# Nanobody variants against a Streptomyces DUF2493 protein

The nanobody covers a surface of the Streptomyces DUF2493 domain-containing protein where a helix and the loop after it lie beside several strands. Aliphatic and aromatic side chains share this surface with polar and charged ones.

Target sequence: MTESASRVLICGSRRWPWPDTITTLLDRAAAPHGNDLVIIEGAGTGAASAAHHRCINHDLPAWRHRCHPLTLTPGRRTRTRCWSEAERNQRILHDEGPRLVIAFHENFHPHHTGSTTDMCRRALAHQVPVWLVPTADPDKGLWLNPSHYTTQHPGHGSPHQDRPDPQADTDTPPQTPAASTAEAPA

Starting nanobody (VHH): EVQLVESGGGVVQPGGSLRLSCAASGFTISSYIMSWVRQAPGKGPEWVSSIKRYSGTTLYADSVKGRFTISRDNSKNTLYLQMNSLRPEDTALYYCARDGLLSLFPQYIYSSQGTLVTVSS

This is the structural model for those sequences.
Amino acid sequence: MTESASRVLICGSRRWPWPDTITTLLDRAAAPHGNDLVIIEGAGTGAASAAHHRCINHDLPAWRHRCHPLTLTPGRRTRTRCWSEAERNQRILHDEGPRLVIAFHENFHPHHTGSTTDMCRRALAHQVPVWLVPTADPDKGLWLNPSHYTTQHPGHGSPHQDRPDPQADTDTPPQTPAASTAEAPA
Amino acid sequence: EVQLVESGGGVVQPGGSLRLSCAASGFTISSYIMSWVRQAPGKGPEWVSSIKRYSGTTLYADSVKGRFTISRDNSKNTLYLQMNSLRPEDTALYYCARDGLLSLFPQYIYSSQGTLVTVSS
Repeated sequence: MTESASRVLICGSRRWPWPDTITTLLDRAAAPHGNDLVIIEGAGTGAASAAHHRCINHDLPAWRHRCHPLTLTPGRRTRTRCWSEAERNQRILHDEGPRLVIAFHENFHPHHTGSTTDMCRRALAHQVPVWLVPTADPDKGLWLNPSHYTTQHPGHGSPHQDRPDPQADTDTPPQTPAASTAEAPA
Repeated sequence: EVQLVESGGGVVQPGGSLRLSCAASGFTISSYIMSWVRQAPGKGPEWVSSIKRYSGTTLYADSVKGRFTISRDNSKNTLYLQMNSLRPEDTALYYCARDGLLSLFPQYIYSSQGTLVTVSS
């Protein structure tokens, strides 16, 4: 009988050059949860590989380290068991239910195509917050703004005028330094 | 709406004590992992302590173990941090957060301005 675990999805550049940034942030994310944090990753290179190795180094069991490779099943009818990256991203969100996505990408552009952009857009459309880390500095990141980064959810999160968050109703300034950056701007 | 309002900060000498409070409204604190997070000038946020929602299990950063105690009063919907044996390196803005995972990203999920603790001779 355990408390419901917090679940974080790690995604990012296949060529992410700073694996220590990822392990530092994962150590910080795990600390408030003790041994309960669940780490989900897509089994790629770069950012996903760094998250994978951190989980291995901590001897995490399968229920705390969720690895989602693209699945190919030779010798079976692969048409139903092969995943595109987009299909894998959708199944991760459906099957794992992350509460947070941390995206590590040194050249992130919200309108470029790619697996990281696709995951971030899908997460935001499902009202899962996305923290983008664009540099080696684990203290330098930003929340992605849902209304700027998805095309499937204009107003999802908040249905009117595509305003999904409280700062869309912002004639009142946020009262804390974190609120002025966490809830409002993106 | 969801609000978290911290109080109890102030100036104290090394070795002193303070008790921080975080009054929550718009949600029930016992339904979430609740955390204290601090941010010293020029540094990133640092997790201090958490209390789990169902078990009430408490967790502490190594830098504060044995000196700080997190607690909650569910009838008042209020989270507390008792800080003893304070040191100059405890000087920071302290804030409470709902959902310990998101509390390390202080731009999300809380609306409070925090409460300043200054430990100095």

Nothing here comes from experiment: both structures and binding effects are computed predictions. Residues are numbered sequentially along each chain, without an antibody numbering scheme. All mutations are in the binder, and each variant is built on and compared with the reference, the best design so far.

## 1. L59T/F105I

Problem: Binder Leu59 rests on target Pro32, His33 and Gly34, while binder Phe105 lies against target Leu100, Ile102, Trp131 and Trp143. What does L59T/F105I do?

Solution: Predicted binding is reduced, so the starting design remains the reference. The variant cannot be placed reliably on the target. Both mutations remove nonpolar surface, but their effects cannot be separated.

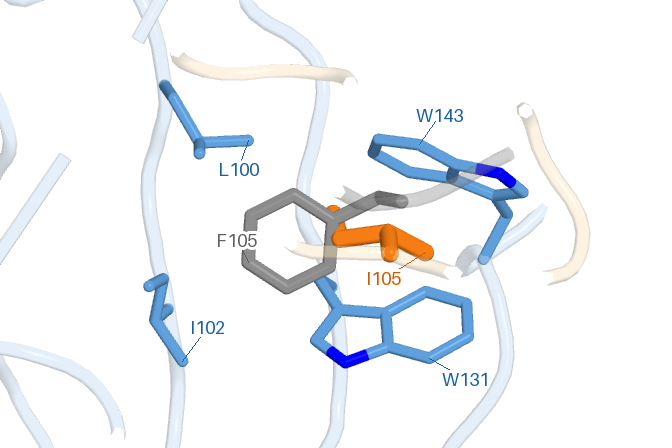
F105I is shown with the old side chain in gray, the new one in orange, and target Leu100, Ile102, Trp131 and Trp143 in blue. Dashes in these pictures mark polar contacts in a single prediction; the text follows the consensus of the predictions, so the two can differ.

## 2. I33T/I109Q

Problem: Binder Ile33 grazes target Ser6 and His33, and binder Ile109 has no consistent target partner. How does the more polar I33T/I109Q fare?

Solution: The calculation strongly favors it, and it becomes the reference. Binder Thr33 only brushes target Glu3, and Gln109 makes no lasting contact. As the pose shifts, binder Asp99 hydrogen-bonds to target Ser6, and binder Pro106 meets target Trp131 and forms a backbone hydrogen bond with Trp143. These gains may outweigh contacts lost by binder Leu59 and Leu104, though neither mutation can be credited alone.

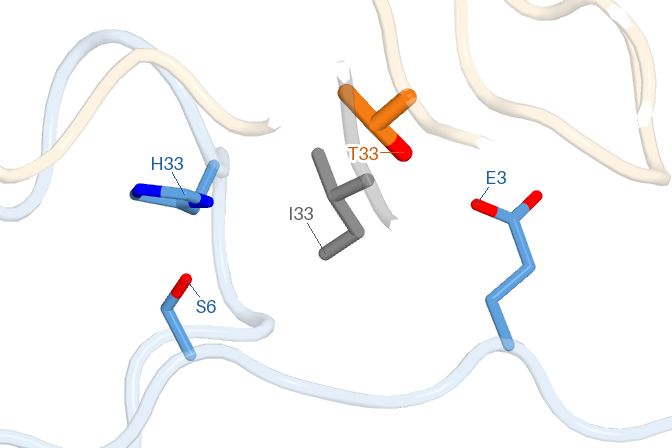
I33T is shown with target Glu3, Ser6 and His33.

## 3. L101F

Problem: Binder Leu101 sits against the target's helical Ala29 and strand residue Leu100. What happens with the aromatic ring of L101F?

Solution: Predicted binding is greatly reduced. The ring keeps both partners and adds target Ser6 and His33, but the binder moves and its Asp99 loses the hydrogen bond to Ser6. The extra bulk may displace a useful polar interaction, a cost that new contacts apparently do not repay.

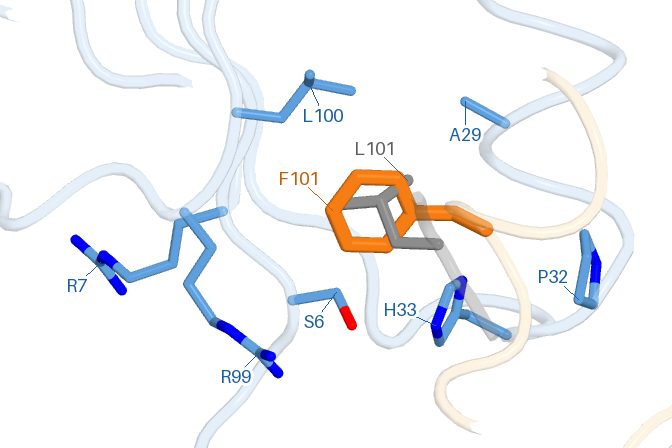
L101F is shown among target residues including Ser6, Ala29, His33 and Leu100.

## 4. F105L

Problem: Binder Phe105 contacts target Leu100, Ile102, Trp131 and Trp143. How does F105L, which stays hydrophobic, compare?

Solution: It is strongly disfavored by the calculation. No dependable pose emerges, so the new contacts are unknown. Leucine probably lacks the breadth and flat face with which phenylalanine covers this tryptophan-containing patch.

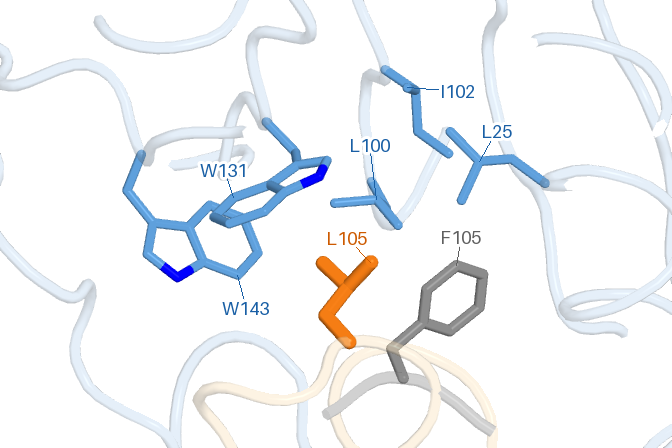
F105L is shown with target Leu25, Leu100, Ile102, Trp131 and Trp143.

## 5. Y54R

Problem: Binder Tyr54 leans on Glu3, near the target's amino terminus. What is the effect of Y54R?

Solution: Predicted binding is improved, and Y54R joins the reference. The arginine only skims target Glu3, while in the adjusted pose binder Leu104 reaches target Arg28. A positive charge may suit the nearby glutamate, but no salt bridge appears at this position, and the contacts explain little of the gain.

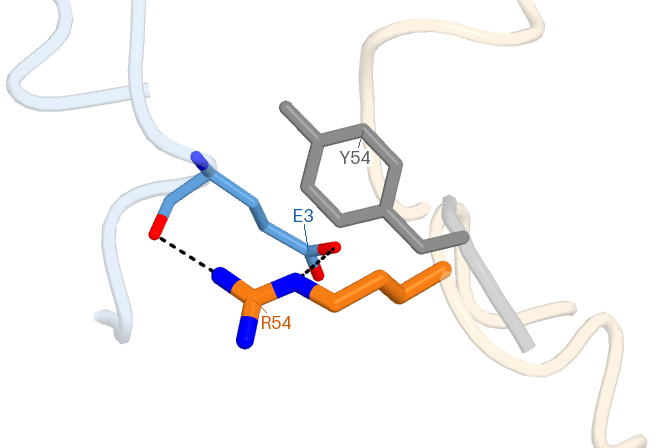
Y54R is shown with target Glu3, the old binder laid onto the new pose.

## 6. L102W/P106A

Problem: Binder Leu102 touches target Leu100, Pro129 and Trp143. Binder Pro106 rests on target Trp131 and Asp139, with a backbone hydrogen bond to Trp143. What follows from L102W/P106A?

Solution: The pair greatly reduces predicted binding. Tryptophan retains the leucine's partners in a shifted pose, but alanine keeps only a faint contact with target Trp131. Losing proline's rigidity and contacts could be responsible, as could accommodating the large indole.

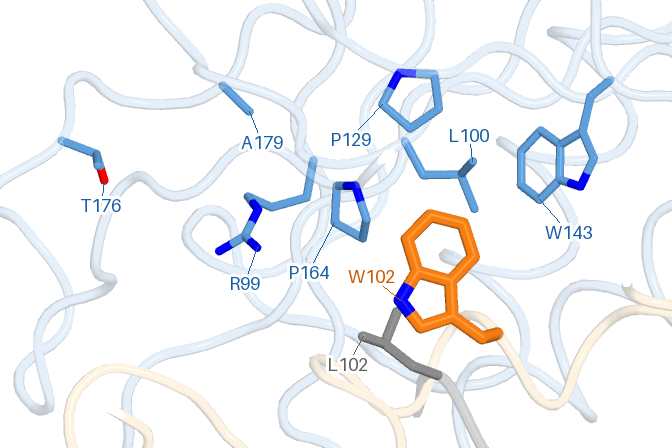
L102W is shown among target residues including Leu100, Pro129 and Trp143.

## 7. L101Q/L104F

Problem: Binder Leu101 meets target Ala29 and Leu100, and binder Leu104 meets target Arg28 and Pro32. How does L101Q/L104F rank?

Solution: The calculation strongly disfavors it and finds no trustworthy pose. A polar amide among nonpolar partners is one plausible cost, and a bulkier ring against the target helix is another.

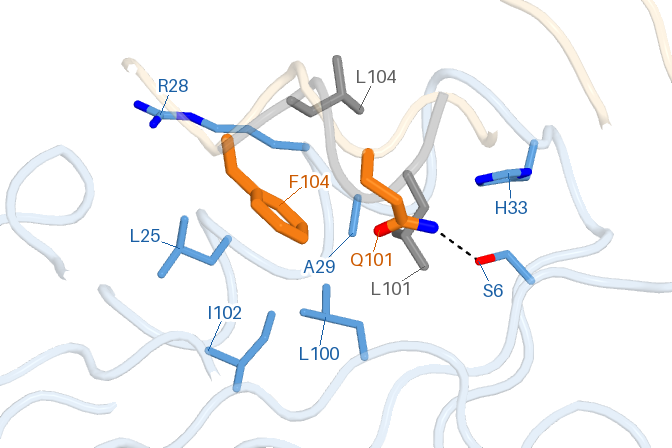
L101Q/L104F is shown among target residues including Arg28, Ala29 and Leu100.

## 8. Y108G

Problem: Binder Tyr108 makes only light contact with target Trp143 and Thr176. What does removing its side chain through Y108G do?

Solution: Predicted binding is reduced. Glycine stays just within reach of target Trp143, but the pose changes and binder Phe105 loses a contact with target Leu25. Tyrosine may support the binding loop, which glycine would leave more flexible.

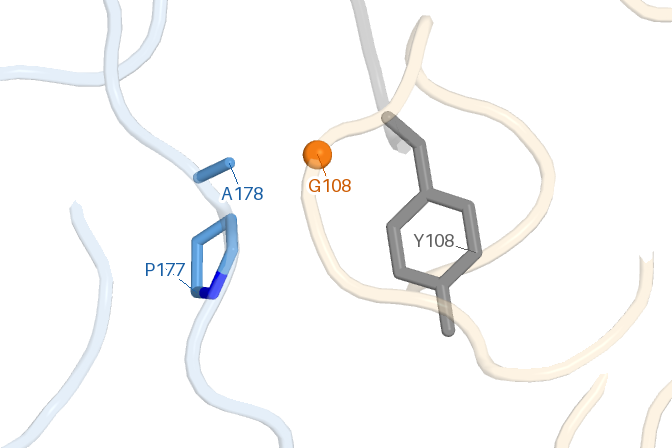
Y108G is shown with target Pro177 and Ala178, the old binder laid onto the new pose.

## 9. R53H/D99S

Problem: Binder Arg53 forms a salt bridge with target Glu3. Binder Asp99 forms one with target Arg99, plus a hydrogen bond to Ser6 and a backbone hydrogen bond with His33. What does R53H/D99S bring?

Solution: It brings a large reduction in predicted binding. Histidine lies against target Asp171 instead, and serine merely grazes target His33. Both salt bridges and the aspartate's hydrogen bonds disappear, a likely cost that cannot be divided between the mutations.

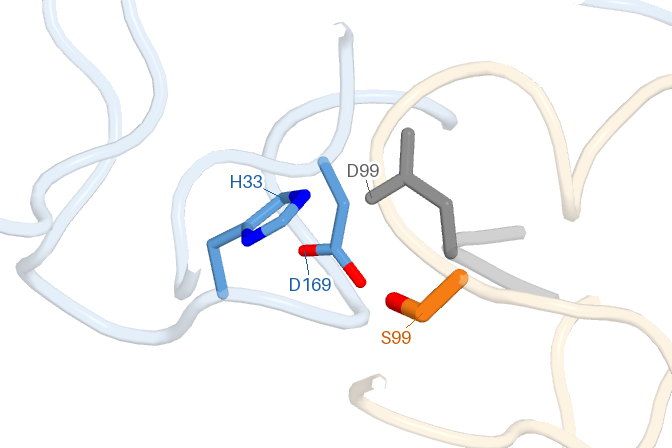
D99S is shown with target His33 and Asp169, the old binder laid onto the new pose.

## 10. L102R/Y108A

Problem: Binder Leu102 sits on target Leu100, Pro129 and Trp143, while binder Tyr108 brushes target Trp143 and Thr176. How does L102R/Y108A fare?

Solution: This variant is strongly disfavored by the calculation. Arginine leaves the nonpolar patch for a salt bridge with target Asp165, and alanine scarcely reaches Trp143. Binder Ser50 and Asp99 also lose hydrogen bonds. The new charge pair seems a poor exchange for these interactions.

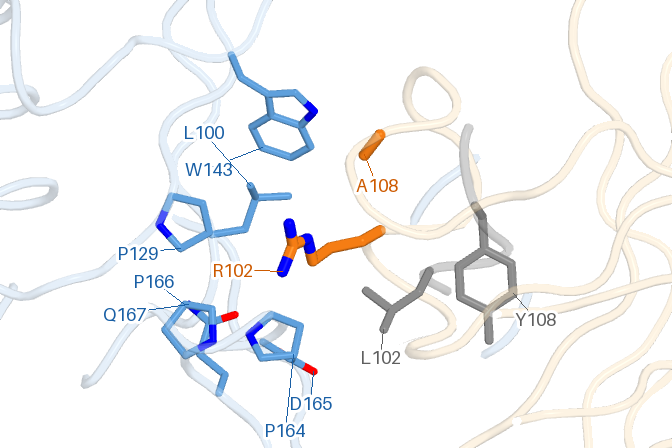
L102R/Y108A is shown among target residues including Leu100, Pro129, Trp143 and Asp165.

## 11. R54K/F105I

Problem: Binder Arg54 skims target Glu3, and binder Phe105 nestles among target Leu25, Leu100, Ile102, Trp131 and Trp143. What happens with R54K/F105I?

Solution: Predicted binding is sharply reduced, and the pose is uncertain. Since lysine preserves the charge and F105L alone is strongly disfavored, the missing ring is the likelier cause, although this pair does not isolate it.

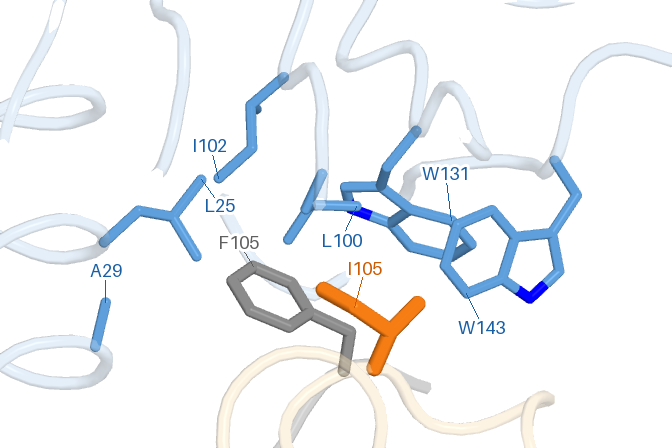
F105I is shown with target Leu25, Ala29, Leu100, Ile102, Trp131 and Trp143.

## 12. D99Y/Q109S

Problem: Binder Asp99 engages target Ser6, His33 and Arg99, and in this reference binder Gln109 touches target Gln175. What is the effect of D99Y/Q109S?

Solution: The calculation heavily disfavors the pair and gives no reliable placement. Tyrosine is bulky and cannot replace the salt bridge to target Arg99, which may explain the result, but Q109S could also contribute.

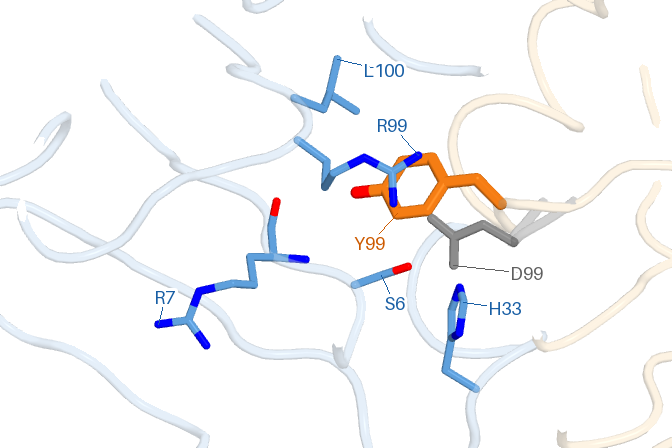
D99Y is shown among target residues including Ser6, His33 and Arg99, the variant laid onto the earlier design's pose.

## 13. R53S/Q107S

Problem: Binder Arg53 pairs with target Glu3, while binder Gln107 lightly touches target Gly141, Leu142, Trp143 and Thr172. How does R53S/Q107S compare?

Solution: Predicted binding is much reduced. Binder Ser53 hydrogen-bonds to target Glu3 in place of the salt bridge, and binder Ser107 retains only a slight contact with target Trp143. Either the lost charge or the shorter reach could matter on this evidence.

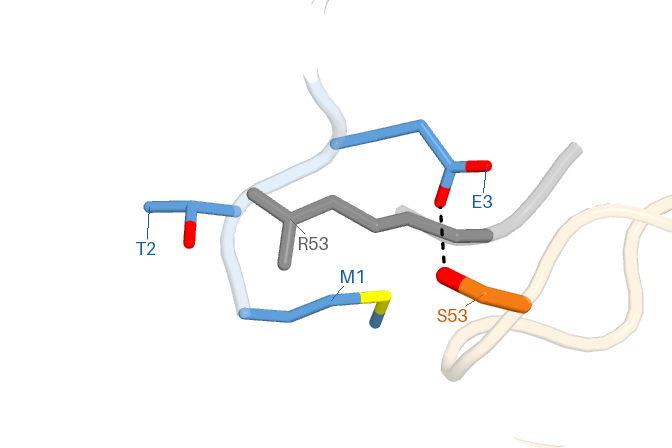
R53S is shown with target Met1, Thr2 and Glu3.

## 14. R53N/Q109Y

Problem: Binder Arg53 has its salt bridge to target Glu3, and binder Gln109 lies against target Gln175. What does R53N/Q109Y do?

Solution: The calculation strongly disfavors it. Asparagine makes a backbone hydrogen bond with target Glu3, tyrosine finds no stable partner, and binder Leu102 slips off target Trp143. That disturbed packing may contribute, though it cannot be traced to one mutation.

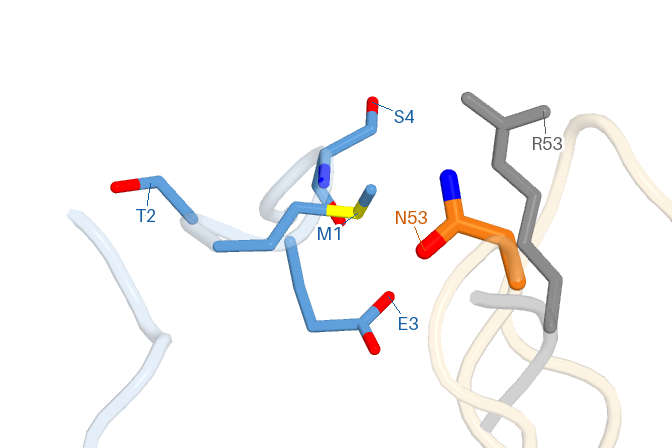
R53N is shown with target Met1, Thr2, Glu3 and Ser4.

## 15. R53S

Problem: Binder Arg53 both lies against target Glu3 and pairs with its charge. What does R53S do alone?

Solution: Predicted binding is essentially unchanged, and the reference keeps its arginine. Serine still touches target Glu3 and makes a backbone hydrogen bond with it. The salt bridge therefore looks dispensable, which points to Q107S as the costly mutation in variant 13, at least alongside R53S.

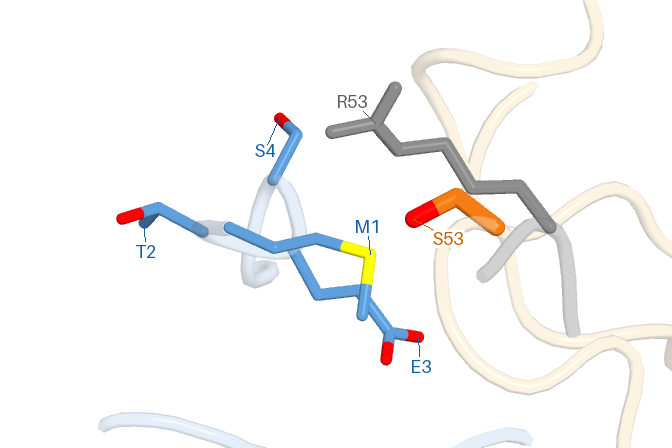
R53S is shown with target Met1, Thr2, Glu3 and Ser4.

## 16. T33A

Problem: Binder Thr33 now makes only a glancing contact with target Pro32. How does T33A fare?

Solution: Predicted binding is greatly reduced. Alanine has no persistent contact, and the pose shifts. Binder Asp99, Leu102 and Phe105 lose interactions with target Ser6, Trp143 and Leu25, respectively. Threonine may act indirectly, helping to position the long binding loop.

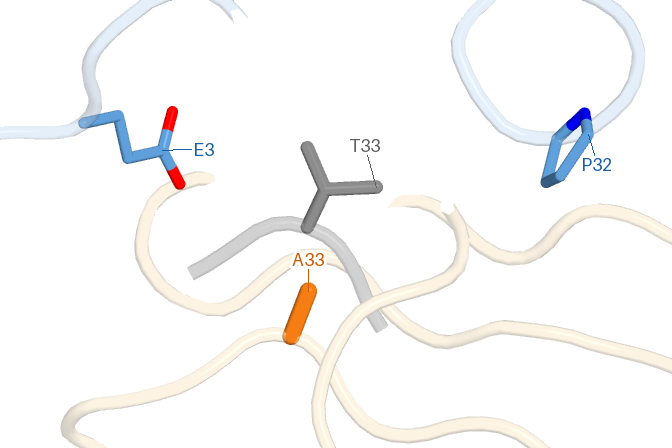
T33A is shown with target Glu3 and Pro32.

## 17. G100L

Problem: Binder Gly100, in the long CDR3 loop, has no regular contact with the target. What happens when G100L gives it a side chain?

Solution: The mutation is favored by the calculation and is carried forward. The new leucine settles on target Pro32. Binder Trp47 and Tyr60 gain contacts with target His33, and binder Leu101 reaches target Ser6. Better coverage of this loop region plausibly outweighs the losses, which include the salt bridge from binder Lys52 to target Asp36.

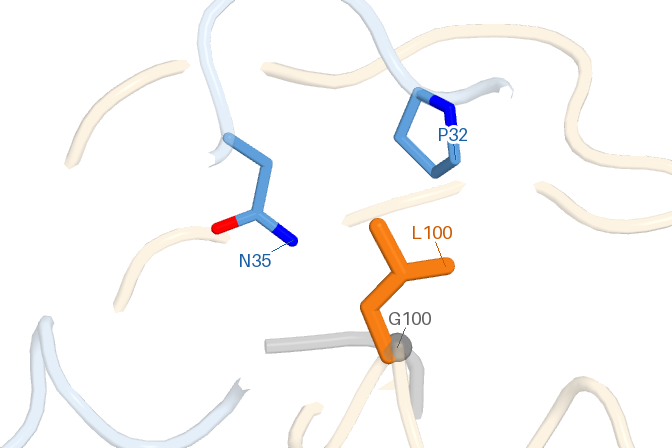
G100L is shown with target Pro32 and Asn35.

## What the target asks of a binder

The best design overall is variant 17, which carries I33T/Y54R/G100L/I109Q. Its predicted binding is greatly improved over the start, and its interface is modelled with confidence.

Final sequence: EVQLVESGGGVVQPGGSLRLSCAASGFTISSYTMSWVRQAPGKGPEWVSSIKRRSGTTLYADSVKGRFTISRDNSKNTLYLQMNSLRPEDTALYYCARDLLLSLFPQYQYSSQGTLVTVSS

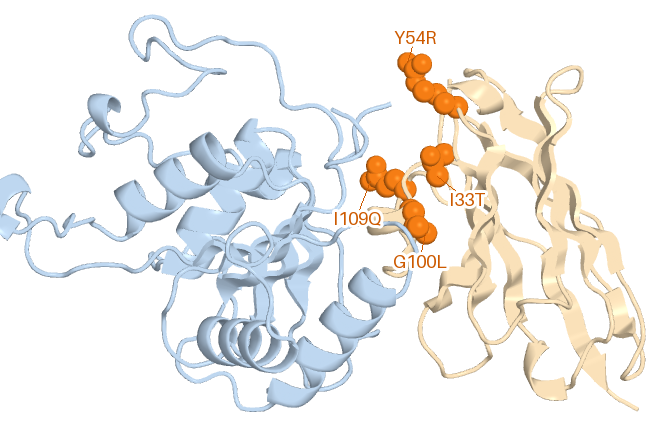
The final complex is shown with the target in pale blue, the binder in pale orange, and the side chains that differ from the start as orange spheres.

The predictions favor a hydrophobic CDR3 with closely fitted side chains. Binder Phe105 spans target Leu25, Leu100, Ile102, Trp131 and Trp143, and every variant without its ring is disfavored. Leucines suit binder positions 100, 101, 102 and 104, together covering target Val8, Arg28, Pro32, Leu100 and Pro129. Binder Pro106 and Gln107 make backbone hydrogen bonds with target Trp143, and binder Tyr108 rests against it. The evidence for binder positions 102, 104, 106 and 107 comes from paired mutations.

Around this core, the calculations favor binder Thr33 and Arg54, and designs that keep Asp99 and Gln109, although none is a main contact in the final model. Binder position 53 tolerates serine. The predictions argue against shrinking Phe105, enlarging Leu101 to phenylalanine, or trimming Thr33 or Tyr108 because they seem to touch little. Less directly, they also argue against putting polar or charged side chains at binder positions 101 and 102, which face the target's nonpolar patch.